# Lining a Nanobody Up Against an Aromatic Strand: Worked Variants

## The surface to be covered

The binder covers a strand-rich face of its target: a greasy, aromatic stretch in the middle, with a lysine-bearing strand on one side and an acidic, leucine-containing helix on the other. The target is lipoate--protein ligase from Chloroflexota, possibly one domain of it. The binder is a nanobody.

Target sequence: MKTATLTRKIPGGKLVRLDLTYSDHIESAKITGDFFLHPEDTLEALVAVIQGTALPINPTALTAKLEQVLADNNAQLIGASPADLVAILQEALT
Starting nanobody: QVQLQQSGGGLVQAGGSLRLSCAASGRTFLKQLVGWFRQAPGKEREFVGGIFGIEGITTYADSVRGRFTISRDDAKATVYLQMNSLKPEDTAVYYCATNEGEDDSPGTGYKIIWGQGTQVTVSS

Folding the sequences together gives this model.
């Protein structure tokens, strides 16, 4: 079981932090930072998709899944994008 | 916890201007995300604009871009929403918001902290 913590500044000054535990899959994930997610309960659904993702991640497929979570929850993610989150995940896992 | 106290608002004629204030209290307020949302009767709360990070990068909803301006006074721990060229469709309760976090670090959770809301009414 490995751990990773990564904080990255998205262009435009927004900070995103990931705290991960992983093996051949992402076991746990925590996402915090300078963004809004409304409604807030959508965060649990985003984390659920990330947790259980097999490594190496397919960034296009994972981004699409996260976009679908936002659509399904009628959610607004402001200050970051699903692609931003996946890029940071990929960096944390390399 | 950060607490947000709003002030300003009121009744204004179309084409007029108002400035809303959102002051943080109860803890250090440094360079955090502050957003403005609004909710018209019978509608969902919608994002209006926000100010991000130490650089103070602003983002606006299309419906207000060019008319609304967000600014920040770090010494007063206050964010302002300057609303110009107001239209009747801008009538709503306006809320400022931040996320749960401390100082210039991301927080351990992601919970929105709302101000108490202030009514803006734009008459024709």
């Amino acid at each position: 079981m490995k751990t990773a913590t990564l904080t990255r500044k998205i262009p435009g000054g927004k900070l995103v932090r990931l705290d991960l535990t992983y093996s051949d899959h992402i076991e746990s994930a925590k996402i915090t930072g300078d963004f809004f997610l409304h409604p807030e309960d959508t965060l649990e659904a985003l984390v659920a998709v990330i947790q259980g993702t097999a490594l190496p991640i397919n960034p296009t497929a994972l981004t699409a899944k996260l976009e679908q979570v936002l659509a399904d929850n009628n959610a607004q993610l402001i200050g970051a994008s699903p692609a931003d989150l996946v890029a940071i995940l990929q960096e944390a896992l390399t | 916890q950060v607490q947000l106290q709003q002030s300003g608002g009121g009744l204004v004629q179309a084409g007029g201007s108002l400035r809303l204030s959102c002051a943080a209290s109860g803890r250090t307020f440094l360079k955090q995300l502050v957003g403005w949302f609004r909710q018209a009767p019978g509608k969902e709360r919608e994002f209006v604009g926000g100010i991000f990070g130490i650089e103070g990068i602003t983002t606006y909803a299309d419906s207000v871009r060019g008319r609304f301006t967000i600014s920040r006074d770090d010494a007063k721990a206050t964010v302002y929403l300057q609303m110009n060229s107001l239209k009747p469709e801008d009538t709503a309760v306006y809320y400022c918001a931040t996320n749960e976090g401390e100082d210039d670090s991301p927080g351990t959770g992601y919970k929105i902290i709302w101000g108490q809301g202030t009514q803006v009414t734009v008459s024709s």

Residues are numbered sequentially along each chain shown, not by an antibody scheme. Structures and outcomes alike are computed, not measured: each verdict reflects how a structure prediction model scores the variant's interface. Whether any of these designs really binds is unknown.

At the centre of the target's surface lie Phe35, Phe36 and Leu37. Lys14 and Ile78 sit to one side, and His38, Glu40 and Leu43 to the other. In the starting model, the binder's CDR3 covers the centre and the helix, its CDR2 reaches Lys14, and Leu33 of CDR1 packs on Asp34, Phe35 and Phe36. The starting nanobody is the first reference. Each variant is compared with the current reference and replaces it only if predicted to be better.

## Phe52 to Tyr, Pro106 to Arg, Tyr110 to Arg

Q: Could I trouble you to assess whether Phe52 to Tyr in CDR2, with Pro106 to Arg and Tyr110 to Arg in CDR3, turns this binder into a better or a worse binder?

A: A much worse binder, by prediction; the reference stays. In the reference, Phe52 packs on target Lys14 and Ile78, Pro106 on Gly33, and Tyr110 on Phe35, Phe36 and Leu37, with a side-chain hydrogen bond to Leu37's backbone. The model cannot place the new side chains reliably. One likely problem is arginine's charge at a greasy patch, though the three replacements are not separated.

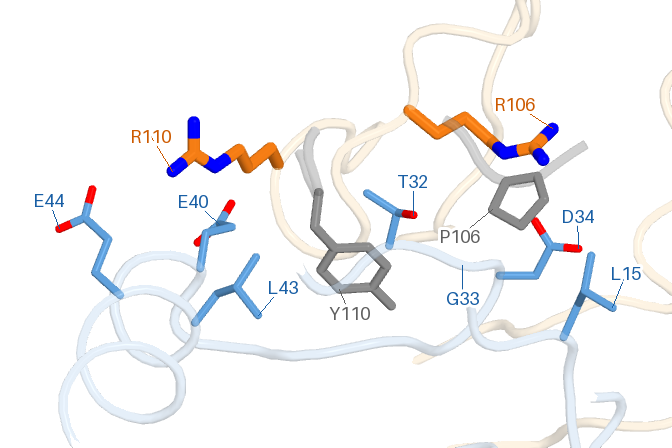
Tyr110 to Arg and Pro106 to Arg near target Thr32, Gly33, Glu40 and Leu43; old side chains are gray, new ones orange and target residues blue. The close-ups each come from a single predicted structure, whose polar contacts are dashed; the text goes by what most predictions agree on, which may be fewer bonds.

## Phe52 to Trp, Thr108 to Gln, Tyr110 to Leu

Q: Suppose Phe52 to Trp, Thr108 to Gln and Tyr110 to Leu were present. Would this binder become a poorer binder of the target?

A: No, it is predicted to be about as good as before, so the reference stays. Trp52 keeps Lys14 and Ile78 and adds Gly79. Leu110 keeps Phe35 and gains Leu43, but gives up Phe36, Leu37 and the tyrosine's hydrogen bond. Residue 108 goes from grazing Thr32 to no steady contact. Gains at 52 may offset losses at 110.

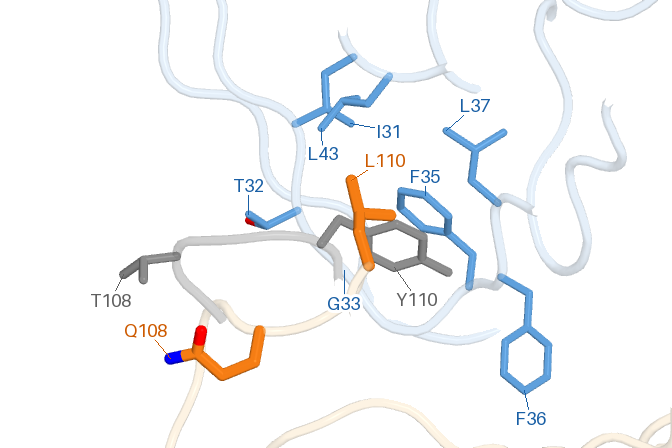
Tyr110 to Leu and Thr108 to Gln near target Thr32, Phe35, Phe36, Leu37 and Leu43.

## Gly109 to Phe, Tyr110 to His, Ile112 to Asp

Q: Does the CDR3 trio Gly109 to Phe, Tyr110 to His and Ile112 to Asp leave binding unchanged?

A: No, predicted binding goes down, and by a lot; the reference stays. Ile112 had packed on target His38 and Glu40, its backbone hydrogen bonding to Glu40. No trustworthy placement emerges for the new residues. Aspartate beside Glu40 would set like charges together, a plausible contributor that this grouped variant cannot isolate.

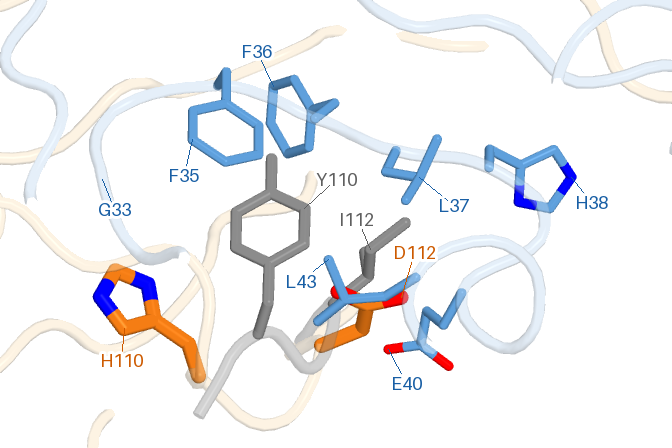
Ile112 to Asp and Tyr110 to His, laid onto the earlier design's pose, near target Phe36, Leu37, His38 and Glu40.

## Phe52 to Met

Q: I only have budget for variants that improve binding. Does Phe52 to Met qualify?

A: It doesn't; predicted binding goes down plainly, and the reference stays. Met52 leaves Lys14 and Ile78 and packs on Gly12 and Gly79 instead, while the binder's Leu33 loses Asp34. This is a lone replacement, so the drop belongs to it. Methionine lacks the flat aromatic ring that phenylalanine offered here, which may be the reason.

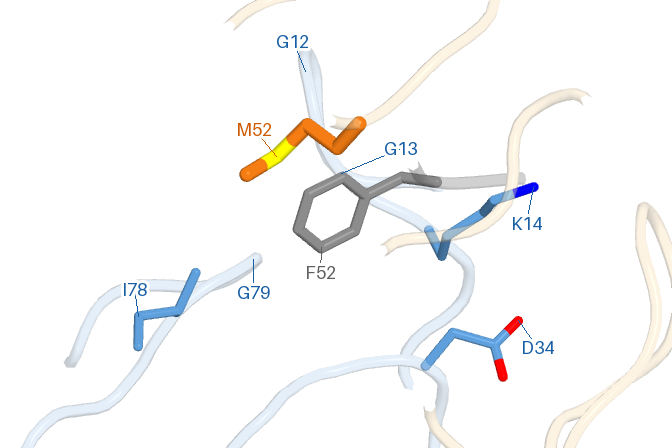
Phe52 to Met near target Gly12, Lys14, Ile78 and Gly79.

## Gly53 to Phe, Ala97 to Asp, Tyr110 to Ile

Q: Does combining Gly53 to Phe in CDR2 with Ala97 to Asp and Tyr110 to Ile in CDR3 strengthen how the binder holds onto the target?

A: No, binding is predicted to get far weaker, and the reference stays. Gly53 had no steady target contact, while Ala97 packed on Phe36 and Tyr110 on the aromatic centre. The new side chains have no dependable modelled position. A charged aspartate facing Phe36 is a likely burden, but the blame remains shared.

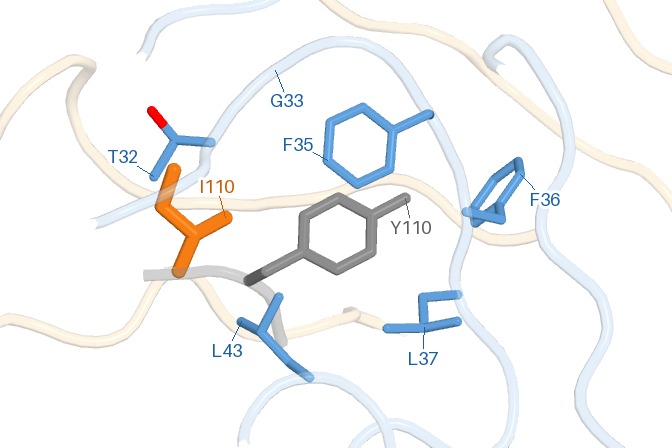
Tyr110 to Ile, laid onto the earlier design's pose, near target Phe35, Phe36, Leu37 and Leu43.

## Phe52 to Leu, Ala97 to Trp, Thr108 to Asn

Q: I'd welcome your opinion on whether Phe52 to Leu, Ala97 to Trp and Thr108 to Asn together push the affinity of the binder up or down.

A: Down, and far down, in the prediction; the reference stays. Phe52 had rested on Lys14 and Ile78, Ala97 on Phe36, and Thr108 had only grazed Thr32. The model finds no reliable arrangement for the replacements. Tryptophan is much larger than the alanine it displaces and may not fit against Phe36, though nothing here tests it alone.

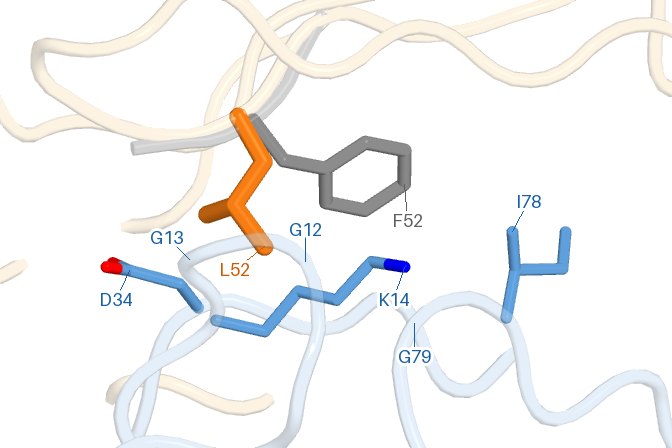
Phe52 to Leu, laid onto the earlier design's pose, near target Lys14, Ile78 and Gly79.

## Gly35 to Tyr, Thr98 to Ile, Thr108 to Ile

Q: Could I trouble you to assess whether Gly35 to Tyr in CDR1, with Thr98 to Ile and Thr108 to Ile in CDR3, turns this binder into a better or a worse binder?

A: A much worse one, the model expects, so the reference stays. Gly35 and Thr98 had each lightly touched target Phe36, and Thr108 had touched Thr32. None of the new side chains can be placed with confidence. Tyrosine brings considerable bulk to a spot that held glycine, which may crowd the interface.

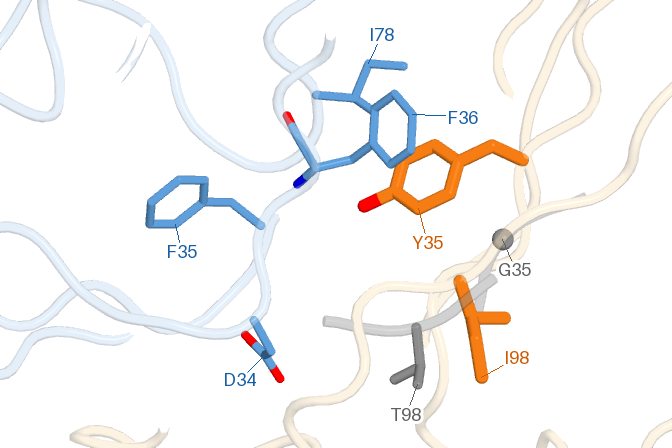
Gly35 to Tyr and Thr98 to Ile near target Asp34, Phe35, Phe36 and Ile78.

## Ile112 to Val

Q: Suppose Ile112 to Val were present. Would this binder become a poorer binder of the target?

A: Yes, a plainly poorer one, by prediction; the reference stays. Val112 keeps its backbone hydrogen bond to Glu40 and still packs there, but its packing on His38 disappears. Valine is slightly smaller than isoleucine, which probably explains the lost contact. With no other replacement present, the result can be read directly.

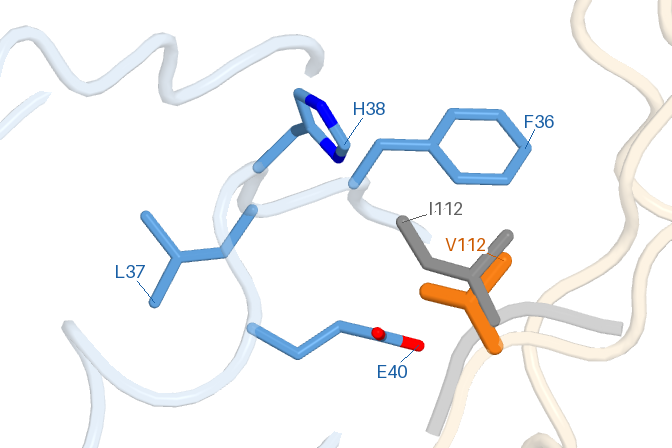
Ile112 to Val near target Phe36, Leu37, His38 and Glu40.

## Phe52 to Trp

Q: Does Phe52 to Trp, on its own, leave binding unchanged?

A: No, predicted binding goes up plainly, and this variant becomes the new reference. Trp52 keeps Lys14 and Ile78, adds packing on Asp34 and Gly79, and makes a side-chain hydrogen bond to Asp34's backbone. Its larger aromatic surface likely helps. The binder's Gly109 also gains a backbone-to-backbone hydrogen bond with Gly33. The same replacement only broke even beside Gln108 and Leu110, hinting that those companions carried a cost.

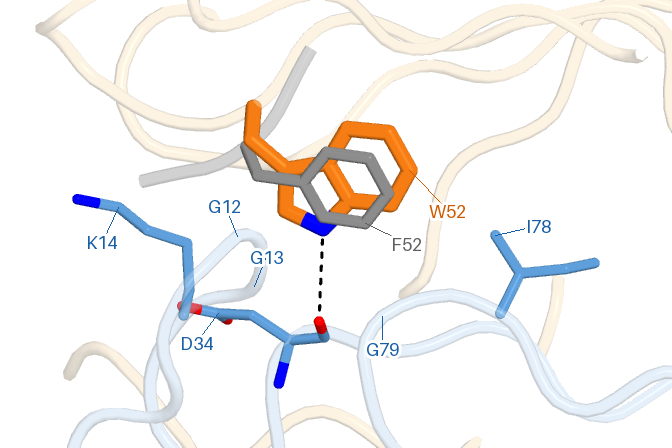
Phe52 to Trp near target Lys14, Asp34, Ile78 and Gly79.

## Glu55 to Asp, Gly101 to Phe, Thr108 to Asp

Q: I only have budget for variants that improve binding. Does adding Glu55 to Asp in CDR2, and Gly101 to Phe and Thr108 to Asp in CDR3, qualify?

A: It qualifies; predicted binding goes up plainly, and all three replacements join Trp52 in the new reference. Asp55 keeps the salt bridge with target Lys9. Phe101 packs on Thr32, Gly33 and Phe35, where glycine had no steady contact, and Asp108 packs on Leu43. Against that, binder Glu102 loses its salt bridge with Lys30. Phe101's new aromatic contact is a likely asset, but the credit is shared.

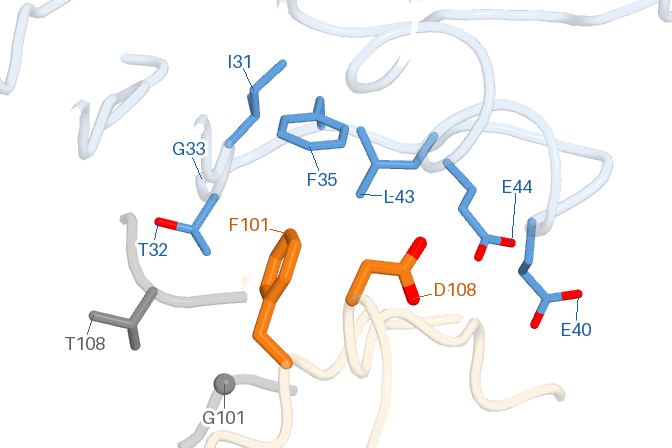
Gly101 to Phe and Thr108 to Asp near target Thr32, Gly33, Phe35 and Leu43.

## Leu33 to Gln, Gly35 to Asn, Ile57 to Met

Q: Does combining Leu33 to Gln and Gly35 to Asn in CDR1 with Ile57 to Met in CDR2 strengthen how the binder holds onto the target?

A: No, binding is predicted to get far weaker; the reference stays. Gln33 swaps its packing on Asp34, Phe35 and Phe36 for a side-chain hydrogen bond to Asp34's backbone. Asn35 packs on Phe36, and Met57 stays on Gly12. Trp52 loses its own hydrogen bond to Asp34. Polar glutamine probably suits the two phenylalanines less than leucine does.

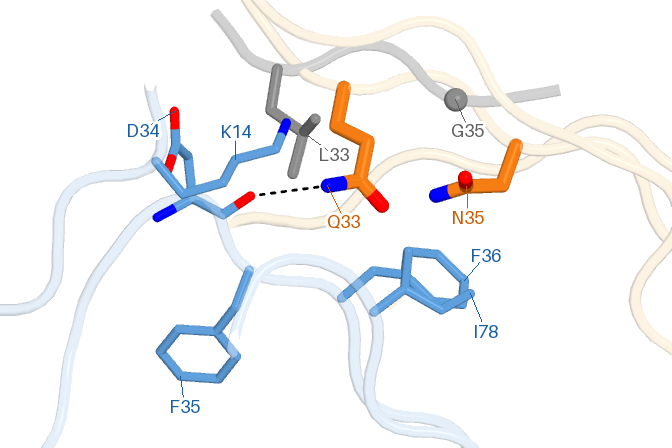
Leu33 to Gln and Gly35 to Asn near target Asp34, Phe35 and Phe36.

## Asn99 to Ser, Asp103 to Trp, Ile112 to Phe

Q: I'd welcome your opinion on whether the CDR3 replacements Asn99 to Ser, Asp103 to Trp and Ile112 to Phe push the affinity of the binder up or down.

A: Down, by a large predicted margin; the reference stays. Ser99 loses asparagine's side-chain hydrogen bonds to the backbones of Gly33 and Phe35. Trp103 packs on Leu15, and Phe112 keeps Phe36 and Glu40 but drops His38. The whole binder shifts, and Asp55 loses its salt bridge with Lys9. Two bulky aromatics arriving together may force that shift.

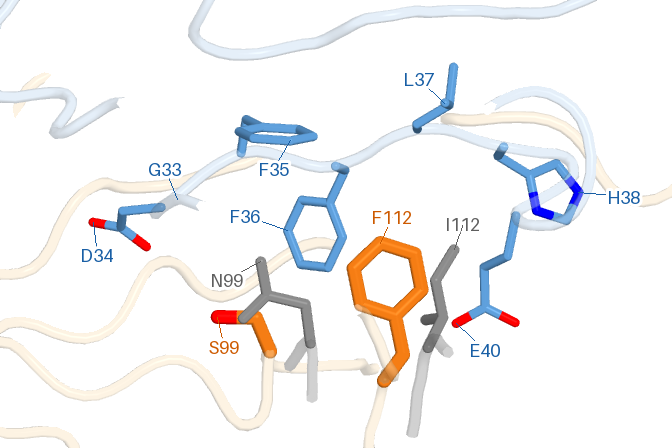
Ile112 to Phe and Asn99 to Ser near target Gly33, Phe35, Phe36, His38 and Glu40.

## Asp108 to Tyr

Q: Could I trouble you to assess whether Asp108 to Tyr turns this binder into a better or a worse binder?

A: Neither; it is predicted to stay comparable, so the reference keeps Asp108. Tyr108 still packs on Leu43 and, being larger, also reaches Glu44 and Val47. Elsewhere, Trp52 loses its hydrogen bond to Asp34's backbone, and the binder's Thr59 loses one to Lys14. The gains and losses plausibly cancel.

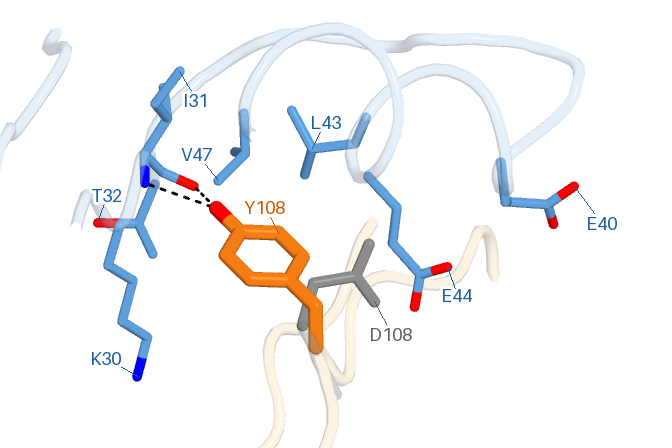
Asp108 to Tyr near target Leu43, Glu44 and Val47.

## Tyr110 to Ile, Lys111 to Asp, Ile112 to Met

Q: Suppose Tyr110 to Ile, Lys111 to Asp and Ile112 to Met were present. Would this binder become a poorer binder of the target?

A: Yes, a far poorer one, by prediction; the reference stays. Tyr110 had packed on Phe35, Leu37, Glu40 and Leu43; Ile110 merely grazes the last two and cannot replace the side-chain hydrogen bond. Met112 loses His38 and the backbone bond to Glu40. The pose shifts too. Losing tyrosine's ring and hydroxyl is a likely factor, not an isolated one.

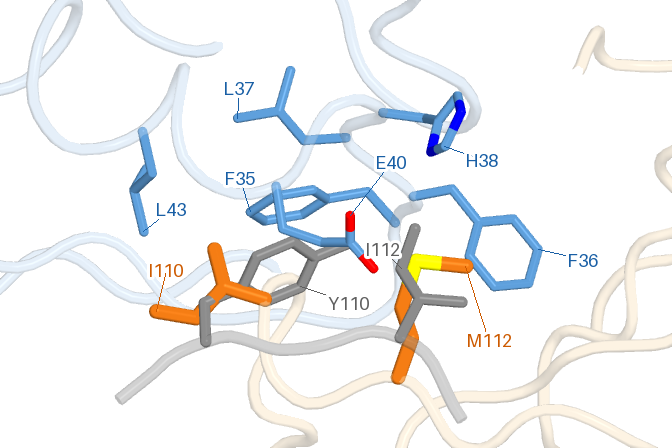
Tyr110 to Ile and Ile112 to Met near target Phe35, Leu37, His38, Glu40 and Leu43.

## Trp52 to Tyr, Thr98 to Leu, Asn99 to His

Q: Does combining Trp52 to Tyr with Thr98 to Leu and Asn99 to His leave binding unchanged?

A: Yes, roughly unchanged in the prediction, and the reference stays. Tyr52 packs on Gly13 and Lys14 but loses Asp34, Ile78 and Gly79. Leu98 only grazes Phe36, as threonine did. His99 hydrogen bonds to Asp34 and packs on Asp34, Phe35 and Phe36. Histidine, both polar and aromatic, may make up for what residue 52 gives away.

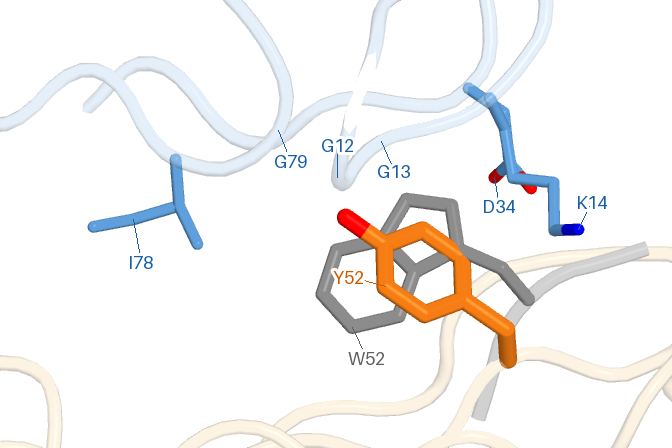
Trp52 to Tyr near target Gly13, Lys14, Asp34, Ile78 and Gly79.

## Thr98 to Ile, Asp103 to Asn, Tyr110 to Ser

Q: I only have budget for variants that improve binding. Does the CDR3 set Thr98 to Ile, Asp103 to Asn and Tyr110 to Ser qualify?

A: It doesn't; predicted binding goes down sharply, and the reference stays. Ile98 still only brushes Phe36, and Asn103 loses a faint touch on Lys30. Ser110 keeps Leu43 but loses Phe35, Leu37, Glu40 and the hydrogen bond to Leu37's backbone. The pose shifts. Serine is probably too small to cover what tyrosine covered.

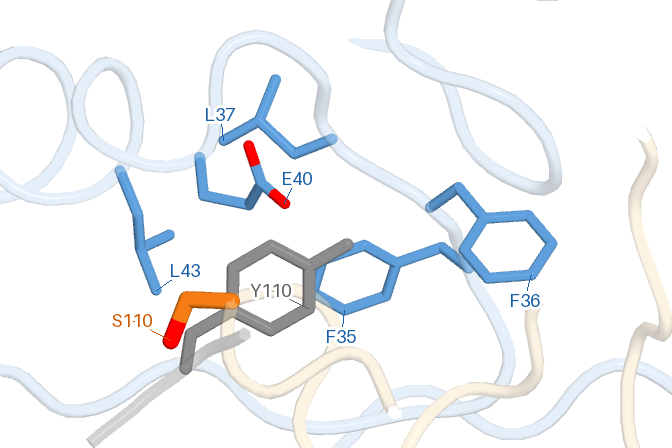
Tyr110 to Ser near target Phe35, Leu37, Glu40 and Leu43.

## Gly53 to Leu, Ile57 to Ser, Asn99 to Ser

Q: Does combining Gly53 to Leu and Ile57 to Ser in CDR2 with Asn99 to Ser in CDR3 strengthen how the binder holds onto the target?

A: Yes, it plainly strengthens predicted binding, and all three replacements enter the new reference. Leu53 makes no steady target contact, and Ser57 only grazes Gly12 and Lys14. Ser99 hydrogen bonds through its side chain to Phe35's backbone and packs on Phe36. The framework's Arg45 and Phe47 gain backbone hydrogen bonds to Gln76, while Leu33 and Trp52 stop packing on Asp34. The contacts do not show which replacement matters most.

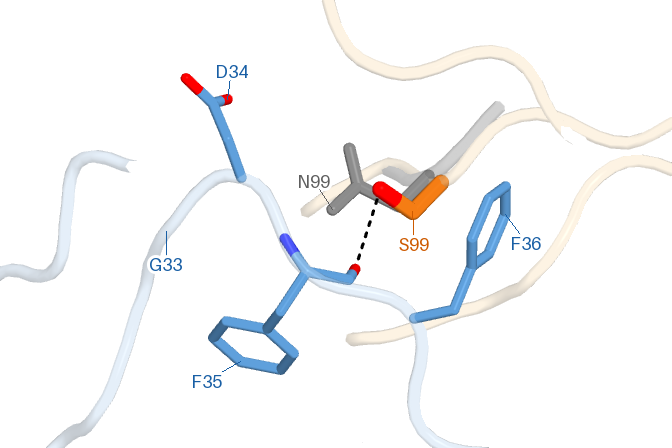
Asn99 to Ser near target Gly33, Asp34, Phe35 and Phe36.

## Leu33 to Thr

Q: I'd welcome your opinion on whether Leu33 to Thr pushes the affinity of the binder up or down.

A: Down, plainly, in the prediction; the reference stays. Thr33 keeps Phe36 but loses Phe35. Ala97 also stops packing on Phe36, and Arg45 loses its hydrogen bond to Gln76. Threonine is smaller and more polar than leucine, so it probably covers the phenylalanines less well.

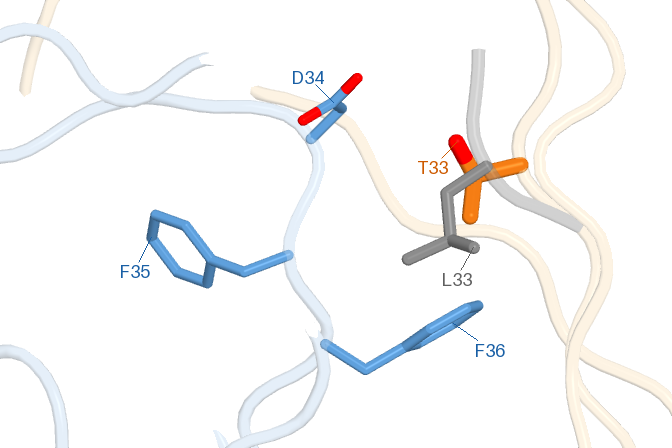
Leu33 to Thr near target Asp34, Phe35 and Phe36.

## The design that remains

The overall best is the last reference, predicted to be far better than the starting nanobody. It carries Trp52, Leu53, Asp55, Ser57, Ser99, Phe101 and Asp108.

Final nanobody: QVQLQQSGGGLVQAGGSLRLSCAASGRTFLKQLVGWFRQAPGKEREFVGGIWLIDGSTTYADSVRGRFTISRDDAKATVYLQMNSLKPEDTAVYYCATSEFEDDSPGDGYKIIWGQGTQVTVSS

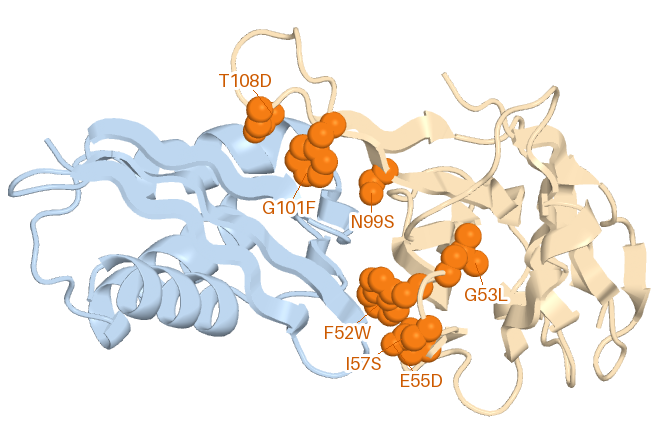
The whole final complex, with the target in pale blue, the binder in pale orange and the side chains that differ from the start as orange spheres.

## What this target wants from a binder

The predictions favor greasy and aromatic side chains over the target's Phe35 to His38 strand, with a few well-placed polar groups at its edges.

Position 52 favors a large aromatic. Tryptophan alone helps and methionine alone hurts; tyrosine holds level only in company. Position 33 favors leucine: threonine alone is poorer, and glutamine appears in a much poorer group. Position 112 favors isoleucine, since even valine costs something, and aspartate, phenylalanine and methionine all sit in far poorer groups.

Position 110 favors tyrosine, which combines packing with hydrogen bonding. Arginine, histidine, isoleucine and serine all occur in far poorer variants, and leucine breaks even beside Trp52, but none is tested alone. Phe101 looks useful over Thr32, Gly33 and Phe35, though it arrives with partners. Position 108 accepts aspartate or tyrosine against Leu43.

Position 99 suits a side chain that can hydrogen bond, but serine appears in both a much poorer group and a better one, so its value depends on context. Ala97 and Gly35 are best left small, with the caution that their replacements are tested only in groups.

What to avoid, as far as these predictions go, is charge against the phenylalanines, acid beside Glu40, and trimming the side chains that cover the central strand.